# Swapping residues in an antibody Fv against a PadR regulator

The target was a PadR-family transcriptional regulator from Actinomycetes: MGDAAWPSEWLRGVLGPAVLSILSEREAYGYLIAQRLEQGGLGHVKGGTLYPLLARYESAGLLESSWQEGDGGPGRKFFTITEAGAAELSGLRERWAAFSHRAGALINPEEAMR

The starting Fv, with heavy chain (HC) and light chain (LC) each numbered sequentially: VH: EVQLVQSGAEVKKPGSSVKVSCKASGYIFTSYIIHWVRQAPGQGLEWIGEIYPSTRAAKYNQKFKDRATLTVDKSTSTAYMELSSLRSEDTAVYYCARTELFSLDAPMDVWGQGTLVTVSS VL: DIQMTQSPSSVSASVGDRVTITCKASQSISDYLAWYQQKPGKSPKLLIYKAGTLQSGVPSRFSDSGSGTDFTLTISSLQPEDFATYFCQQSYSVPATFGGGTKVEIK

All structures and outcomes came from comparing computer predictions, and none was measured.

## 1. LC alanine 51 to phenylalanine

LC Ala51, in CDR-L2, had no consistent contact with the target. With phenylalanine introduced, predicted affinity rose, and this candidate became the working design. The ring only grazed target Arg12, so the contacts did little to explain the gain.

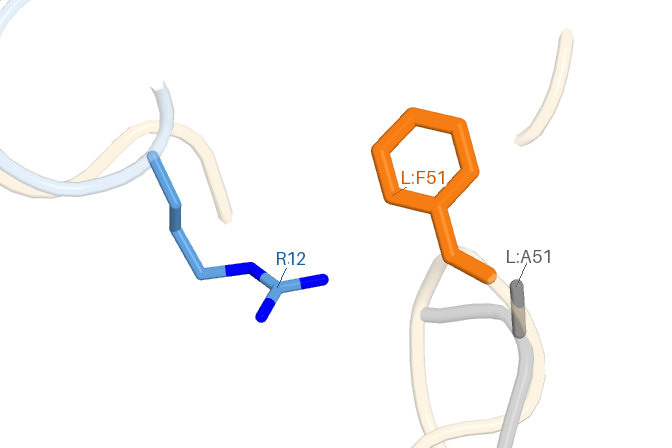
LC alanine 51 to phenylalanine beside target Arg12, with the old side chain gray, the new one orange and the target blue. These views use one predicted model apiece and draw its polar contacts as dashes; the text counts only contacts that most of the models share.

## 2. HC tyrosine 52 to valine

HC Tyr52, in CDR-H2, rested against target Ala60 and Glu88 and hydrogen-bonded to the latter. Predicted binding stayed about level, and the swap was dropped. Valine reached only Ala60, and HC Leu101 lost some packing. New contacts elsewhere, including a salt bridge from HC Glu100 to target Arg12, may have compensated.

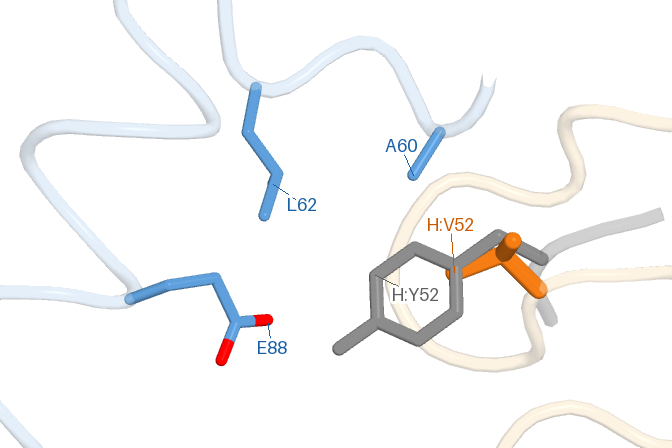
HC tyrosine 52 to valine, with target Ala60, Leu62 and Glu88.

## 3. HC threonine 55 to methionine

HC Thr55, in CDR-H2, hydrogen-bonded to the backbone of target Ala60. The candidate was predicted to be a far worse binder and was discarded. It had no reliable pose to inspect, but methionine lacks the hydroxyl for that bond and may have been too long for the spot.

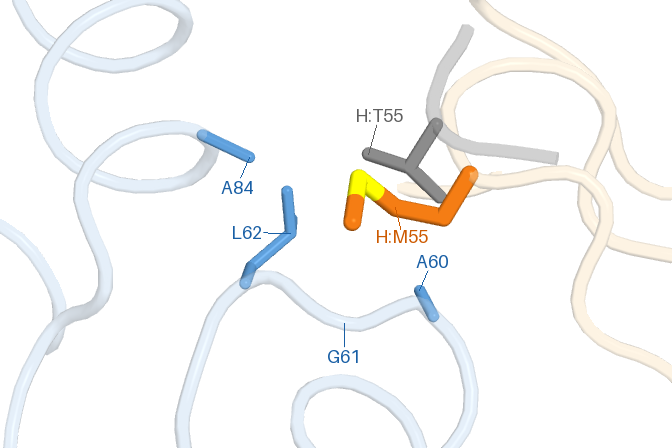
HC threonine 55 to methionine, with target Ala60, Gly61, Leu62 and Ala84.

## 4. LC tyrosine 92 to arginine

LC Tyr92, in CDR-L3, lay against target Pro52. Here arginine lowered predicted binding, so tyrosine stayed. Arginine still touched Pro52, and LC Phe51 picked up target Ser8. Aromatic rings pair well with proline, and a flexible, charged side chain was probably a poorer partner.

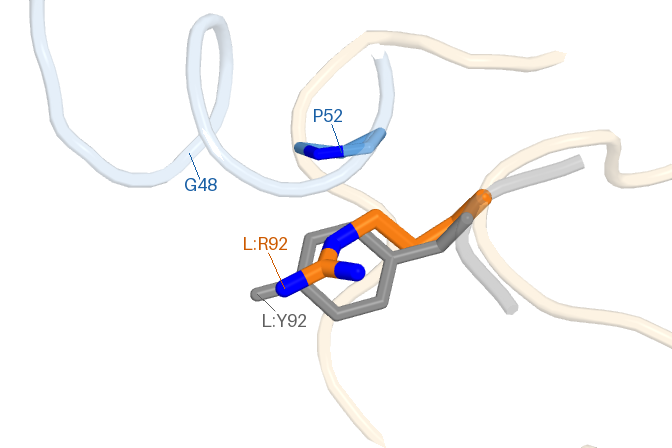
LC tyrosine 92 to arginine, with target Gly48 and Pro52.

## 5. HC glutamate 100 to aspartate, HC leucine 101 to valine

In CDR-H3, HC Glu100 just brushed target Arg56. HC Leu101 made a backbone hydrogen bond to that arginine and packed against it and target Tyr57, Ala60 and Leu62. This candidate was expected to bind worse, and neither swap was kept.

Aspartate still brushed Arg56, while valine held the backbone bond but lost the packing. New contacts, including a hydrogen bond from HC Glu50 to target Ser59, apparently fell short of compensating. Either shortened side chain could have been responsible.

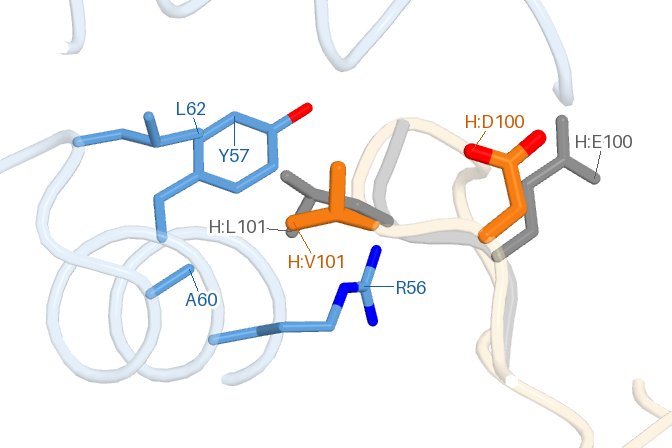
HC glutamate 100 to aspartate and leucine 101 to valine, with target Arg56, Tyr57, Ala60 and Leu62.

## 6. HC leucine 104 to tyrosine

HC Leu104, in CDR-H3, touched target Arg12 and Thr49, and its backbone hydrogen-bonded to target Arg12 and Arg56. With tyrosine introduced, computed affinity held roughly steady, so leucine remained. Tyrosine contacted target Arg12, Leu15 and Thr49 and hydrogen-bonded to Thr49, but both backbone bonds were gone, which looked like an even trade.

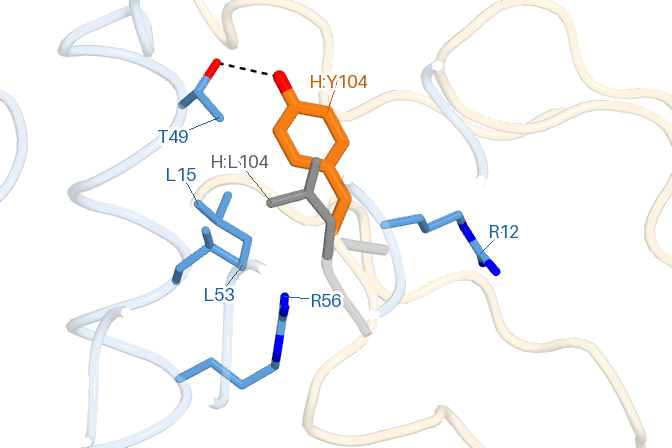
HC leucine 104 to tyrosine, with target Arg12, Leu15, Thr49 and Arg56.

## 7. HC phenylalanine 102 to tyrosine

HC Phe102, in CDR-H3, nestled among target Tyr57, Leu62, Glu88 and Leu92. Modelled binding essentially stayed put, as did the working design. Tyrosine kept the three hydrophobic partners and exchanged packing against Glu88 for a hydrogen bond to it. That bond may only have repaid the cost of stripping water from the hydroxyl.

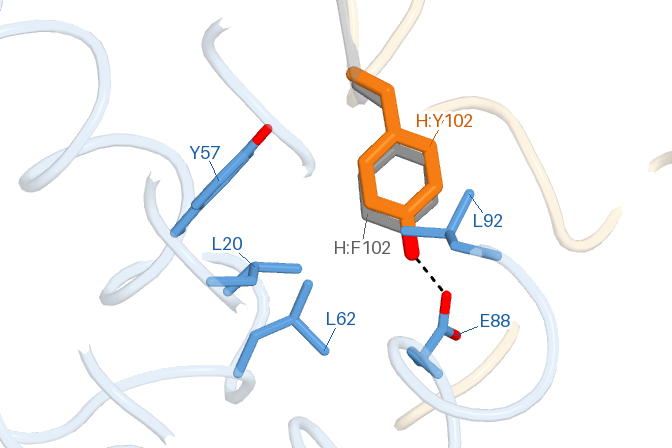
HC phenylalanine 102 to tyrosine, with target Tyr57, Leu62, Glu88 and Leu92.

## 8. HC leucine 101 to valine, LC serine 93 to aspartate

HC Leu101 had its backbone bond to target Arg56 and packed against Arg56, Tyr57, Ala60 and Leu62. LC Ser93, in CDR-L3, had no lasting contact. Here the pair raised predicted binding, and both swaps entered the working design.

Aspartate leaned on target Tyr51 and hydrogen-bonded to it, while valine kept the backbone bond and the Tyr57 contact. HC Glu50, Tyr52 and Phe102 gained target Ser59, Leu62 and Pro17, respectively. A carboxylate is a good partner for a tyrosine hydroxyl, which may explain the contrast with candidate 5, but neither swap was tested alone.

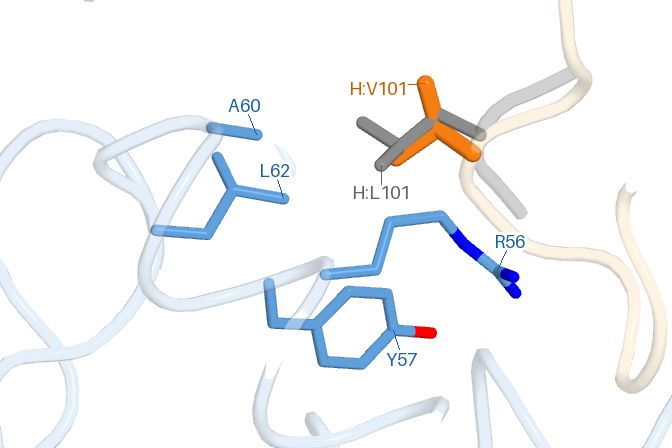
HC leucine 101 to valine, with target Arg56, Tyr57, Ala60 and Leu62.

## 9. HC leucine 104 to glutamine, LC serine 30 to arginine

HC Leu104 now touched target Arg12, Leu15 and Thr49 and bonded to Arg12 backbone to backbone. LC Ser30, in CDR-L1, sat against target Gly48. This candidate was predicted to bind worse and was set aside.

Both glutamine and LC Tyr32 lost packing with target Thr49, and LC Tyr92 lost Gly48. The new arginine hydrogen-bonded to Thr49 but came close to target Lys46. Charge repulsion, thinner packing or both probably hurt.

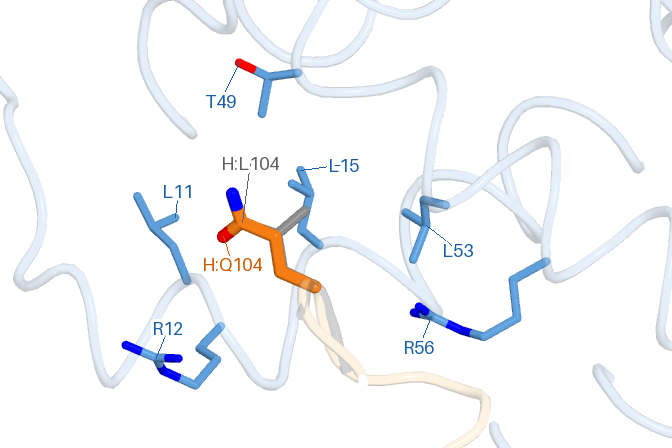
HC leucine 104 to glutamine, with target Arg12, Leu15 and Thr49.

## 10. LC serine 30 to tyrosine, LC tyrosine 92 to histidine

LC Ser30 touched target Gly48, and LC Tyr92 spanned target Gly48, Tyr51 and Pro52. With both swaps introduced, predicted affinity fell, so neither was carried forward.

The new tyrosine still reached only Gly48, whereas histidine kept just Tyr51 and Pro52. LC Asp93 lost its hold on target Tyr51, and HC Phe102 lost target Pro17. Those losses plausibly outweighed a new salt bridge between HC Glu100 and target Arg12.

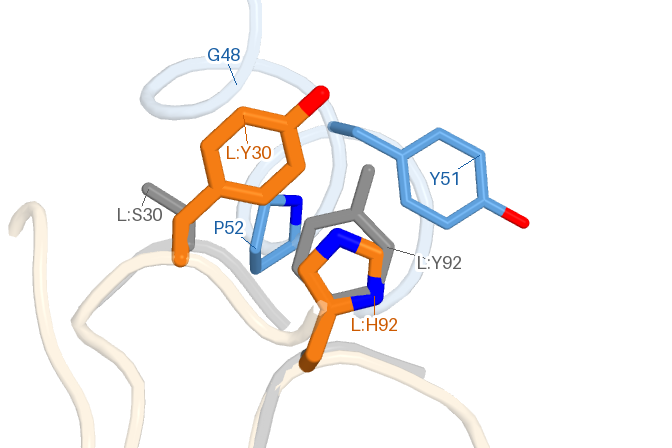
LC serine 30 to tyrosine and tyrosine 92 to histidine, with target Gly48, Tyr51 and Pro52.

## 11. HC serine 103 to leucine, LC tyrosine 32 to asparagine

HC Ser103, in CDR-H3, offered only a backbone hydrogen bond to target Arg56. LC Tyr32, in CDR-L1, covered target Thr49 and Pro52 and bonded to the Thr49 backbone. Computed binding went up, and this candidate became the working design.

Leucine kept the backbone bond and added packing against target Arg12. Asparagine still touched Pro52 and bonded to the backbone of target Gly48, while HC Phe102 lost target Pro17. The gain could have come from leucine covering the arginine's hydrocarbon stretch, the relocated hydrogen bond or both.

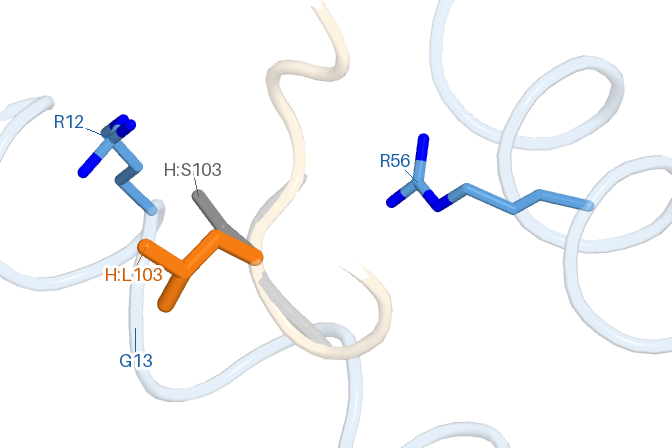
HC serine 103 to leucine, with target Arg12, Gly13 and Arg56.

## 12. HC valine 101 to tryptophan, LC asparagine 32 to serine

HC Val101 touched target Tyr57 and bonded through its backbone to Arg56, while LC Asn32 engaged target Gly48 and Pro52. The prediction marked this candidate as a much worse binder, and it was dropped. No trustworthy pose emerged. Tryptophan may have been too bulky and serine too short, but their effects could not be separated.

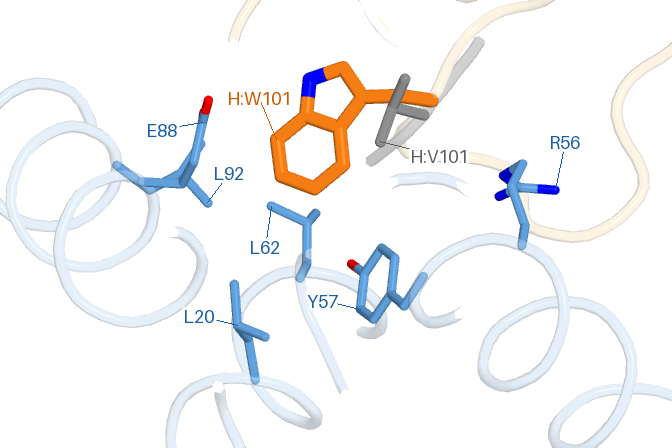
HC valine 101 to tryptophan, laid onto the earlier design's pose, with target Arg56, Tyr57 and Leu62.

## 13. HC tyrosine 52 to alanine, HC glutamate 100 to alanine

HC Tyr52 contacted target Ala60, Leu62 and Glu88, hydrogen-bonding to the last, and the HC Glu100 backbone bonded to target Arg56. Here the swaps sharply lowered predicted binding and were rejected.

The pose was too uncertain to read. Valine had been tolerated at HC 52 in an earlier background, so losing the Glu88 bond seemed an incomplete explanation. Trimming both side chains may have left the loops poorly supported.

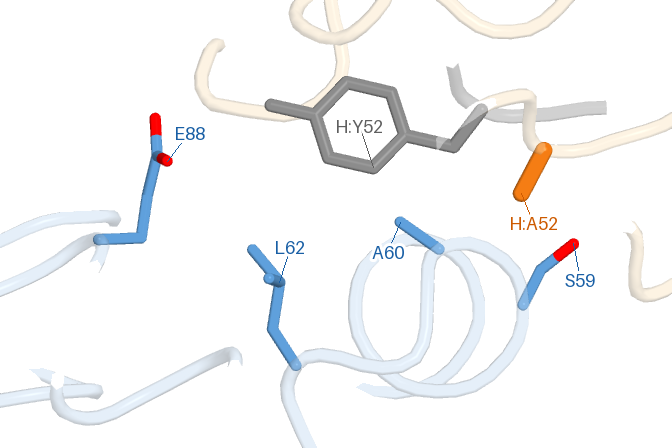
HC tyrosine 52 to alanine, with target Ser59, Ala60, Leu62 and Glu88.

## 14. HC isoleucine 33 to valine, HC phenylalanine 102 to leucine

HC Ile33, in CDR-H1, pressed on target Arg56, and HC Phe102 sat among target Tyr57, Leu62, Glu88 and Leu92. This candidate was expected to bind far worse, so the working design stood.

Valine scarcely reached Arg56, and leucine lost Leu62 while adding a backbone bond to Tyr57. The pose moved, taking HC Tyr52 off target Glu88 toward Arg56 and Ser59 and breaking the bond from HC Glu50 to target Ser59. The smaller side chains probably seated the binder less well.

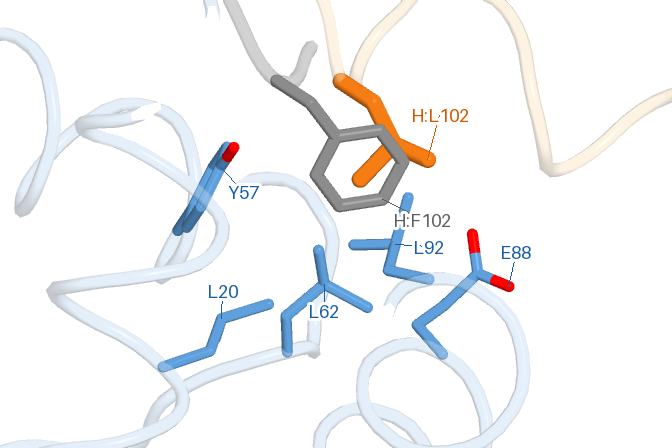
HC phenylalanine 102 to leucine, with target Tyr57, Leu62, Glu88 and Leu92.

## 15. HC leucine 103 to serine, LC aspartate 93 to serine

HC Leu103 lay against target Arg12, and LC Asp93 touched and hydrogen-bonded to target Tyr51. With the original serines restored, predicted affinity fell, and the candidate was not kept. HC Ser103 retained only the backbone bond to target Arg56, and LC Ser93 made no stable contact. This suggested that at least one of the replaced side chains mattered.

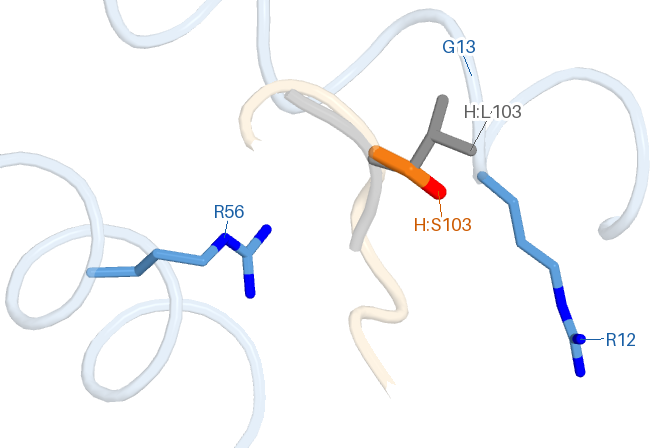
HC leucine 103 to serine, with target Arg12, Gly13 and Arg56.

## The final design and what this target wants

Candidate 11 was the best overall, with a confidently modelled interface and far better predicted binding than the start. It carried HC Val101 and Leu103 plus LC Asn32, Phe51 and Asp93: VH: EVQLVQSGAEVKKPGSSVKVSCKASGYIFTSYIIHWVRQAPGQGLEWIGEIYPSTRAAKYNQKFKDRATLTVDKSTSTAYMELSSLRSEDTAVYYCARTEVFLLDAPMDVWGQGTLVTVSS VL: DIQMTQSPSSVSASVGDRVTITCKASQSISDNLAWYQQKPGKSPKLLIYKFGTLQSGVPSRFSDSGSGTDFTLTISSLQPEDFATYFCQQSYDVPATFGGGTKVEIK

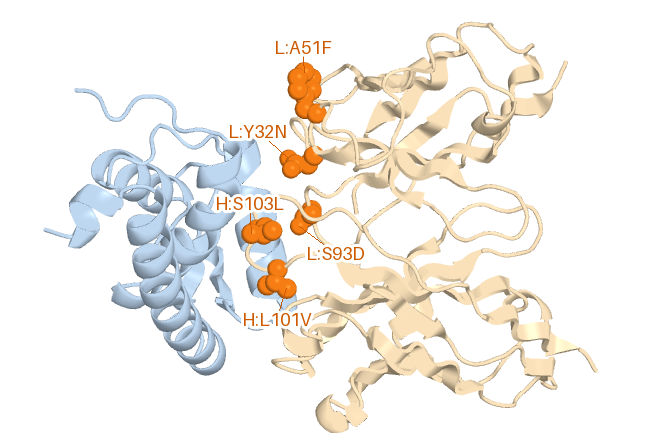
The final complex, with the target pale blue, the binder pale orange and side chains that differ from the start as orange spheres.

The predictions favored an interface built around CDR-H3, whose backbone bonded to target Arg12 and Arg56. They preferred an aromatic ring at HC 102 against target Tyr57, Leu62 and Leu92, a modest aliphatic residue at HC 101, and leucine or tyrosine at HC 104. In the best model, HC Leu103 covered target Arg12 while HC Asp105 paired with its charge.

Around that core, they favored threonine at HC 55 for the target Ala60 backbone, tyrosine at LC 92 over target Pro52 and, for unclear reasons, phenylalanine at LC 51. Short hydrogen-bonding residues at LC 32 and 93 suited target Gly48 and Tyr51, though both were tested only in paired swaps.

The predictions argued against methionine at HC 55 and arginine at LC 92. With less certainty about the individual culprits, they also discouraged great bulk at HC 101, positive charge near target Lys46, and shrinking HC 52 and 100 or HC 33 and 102 together.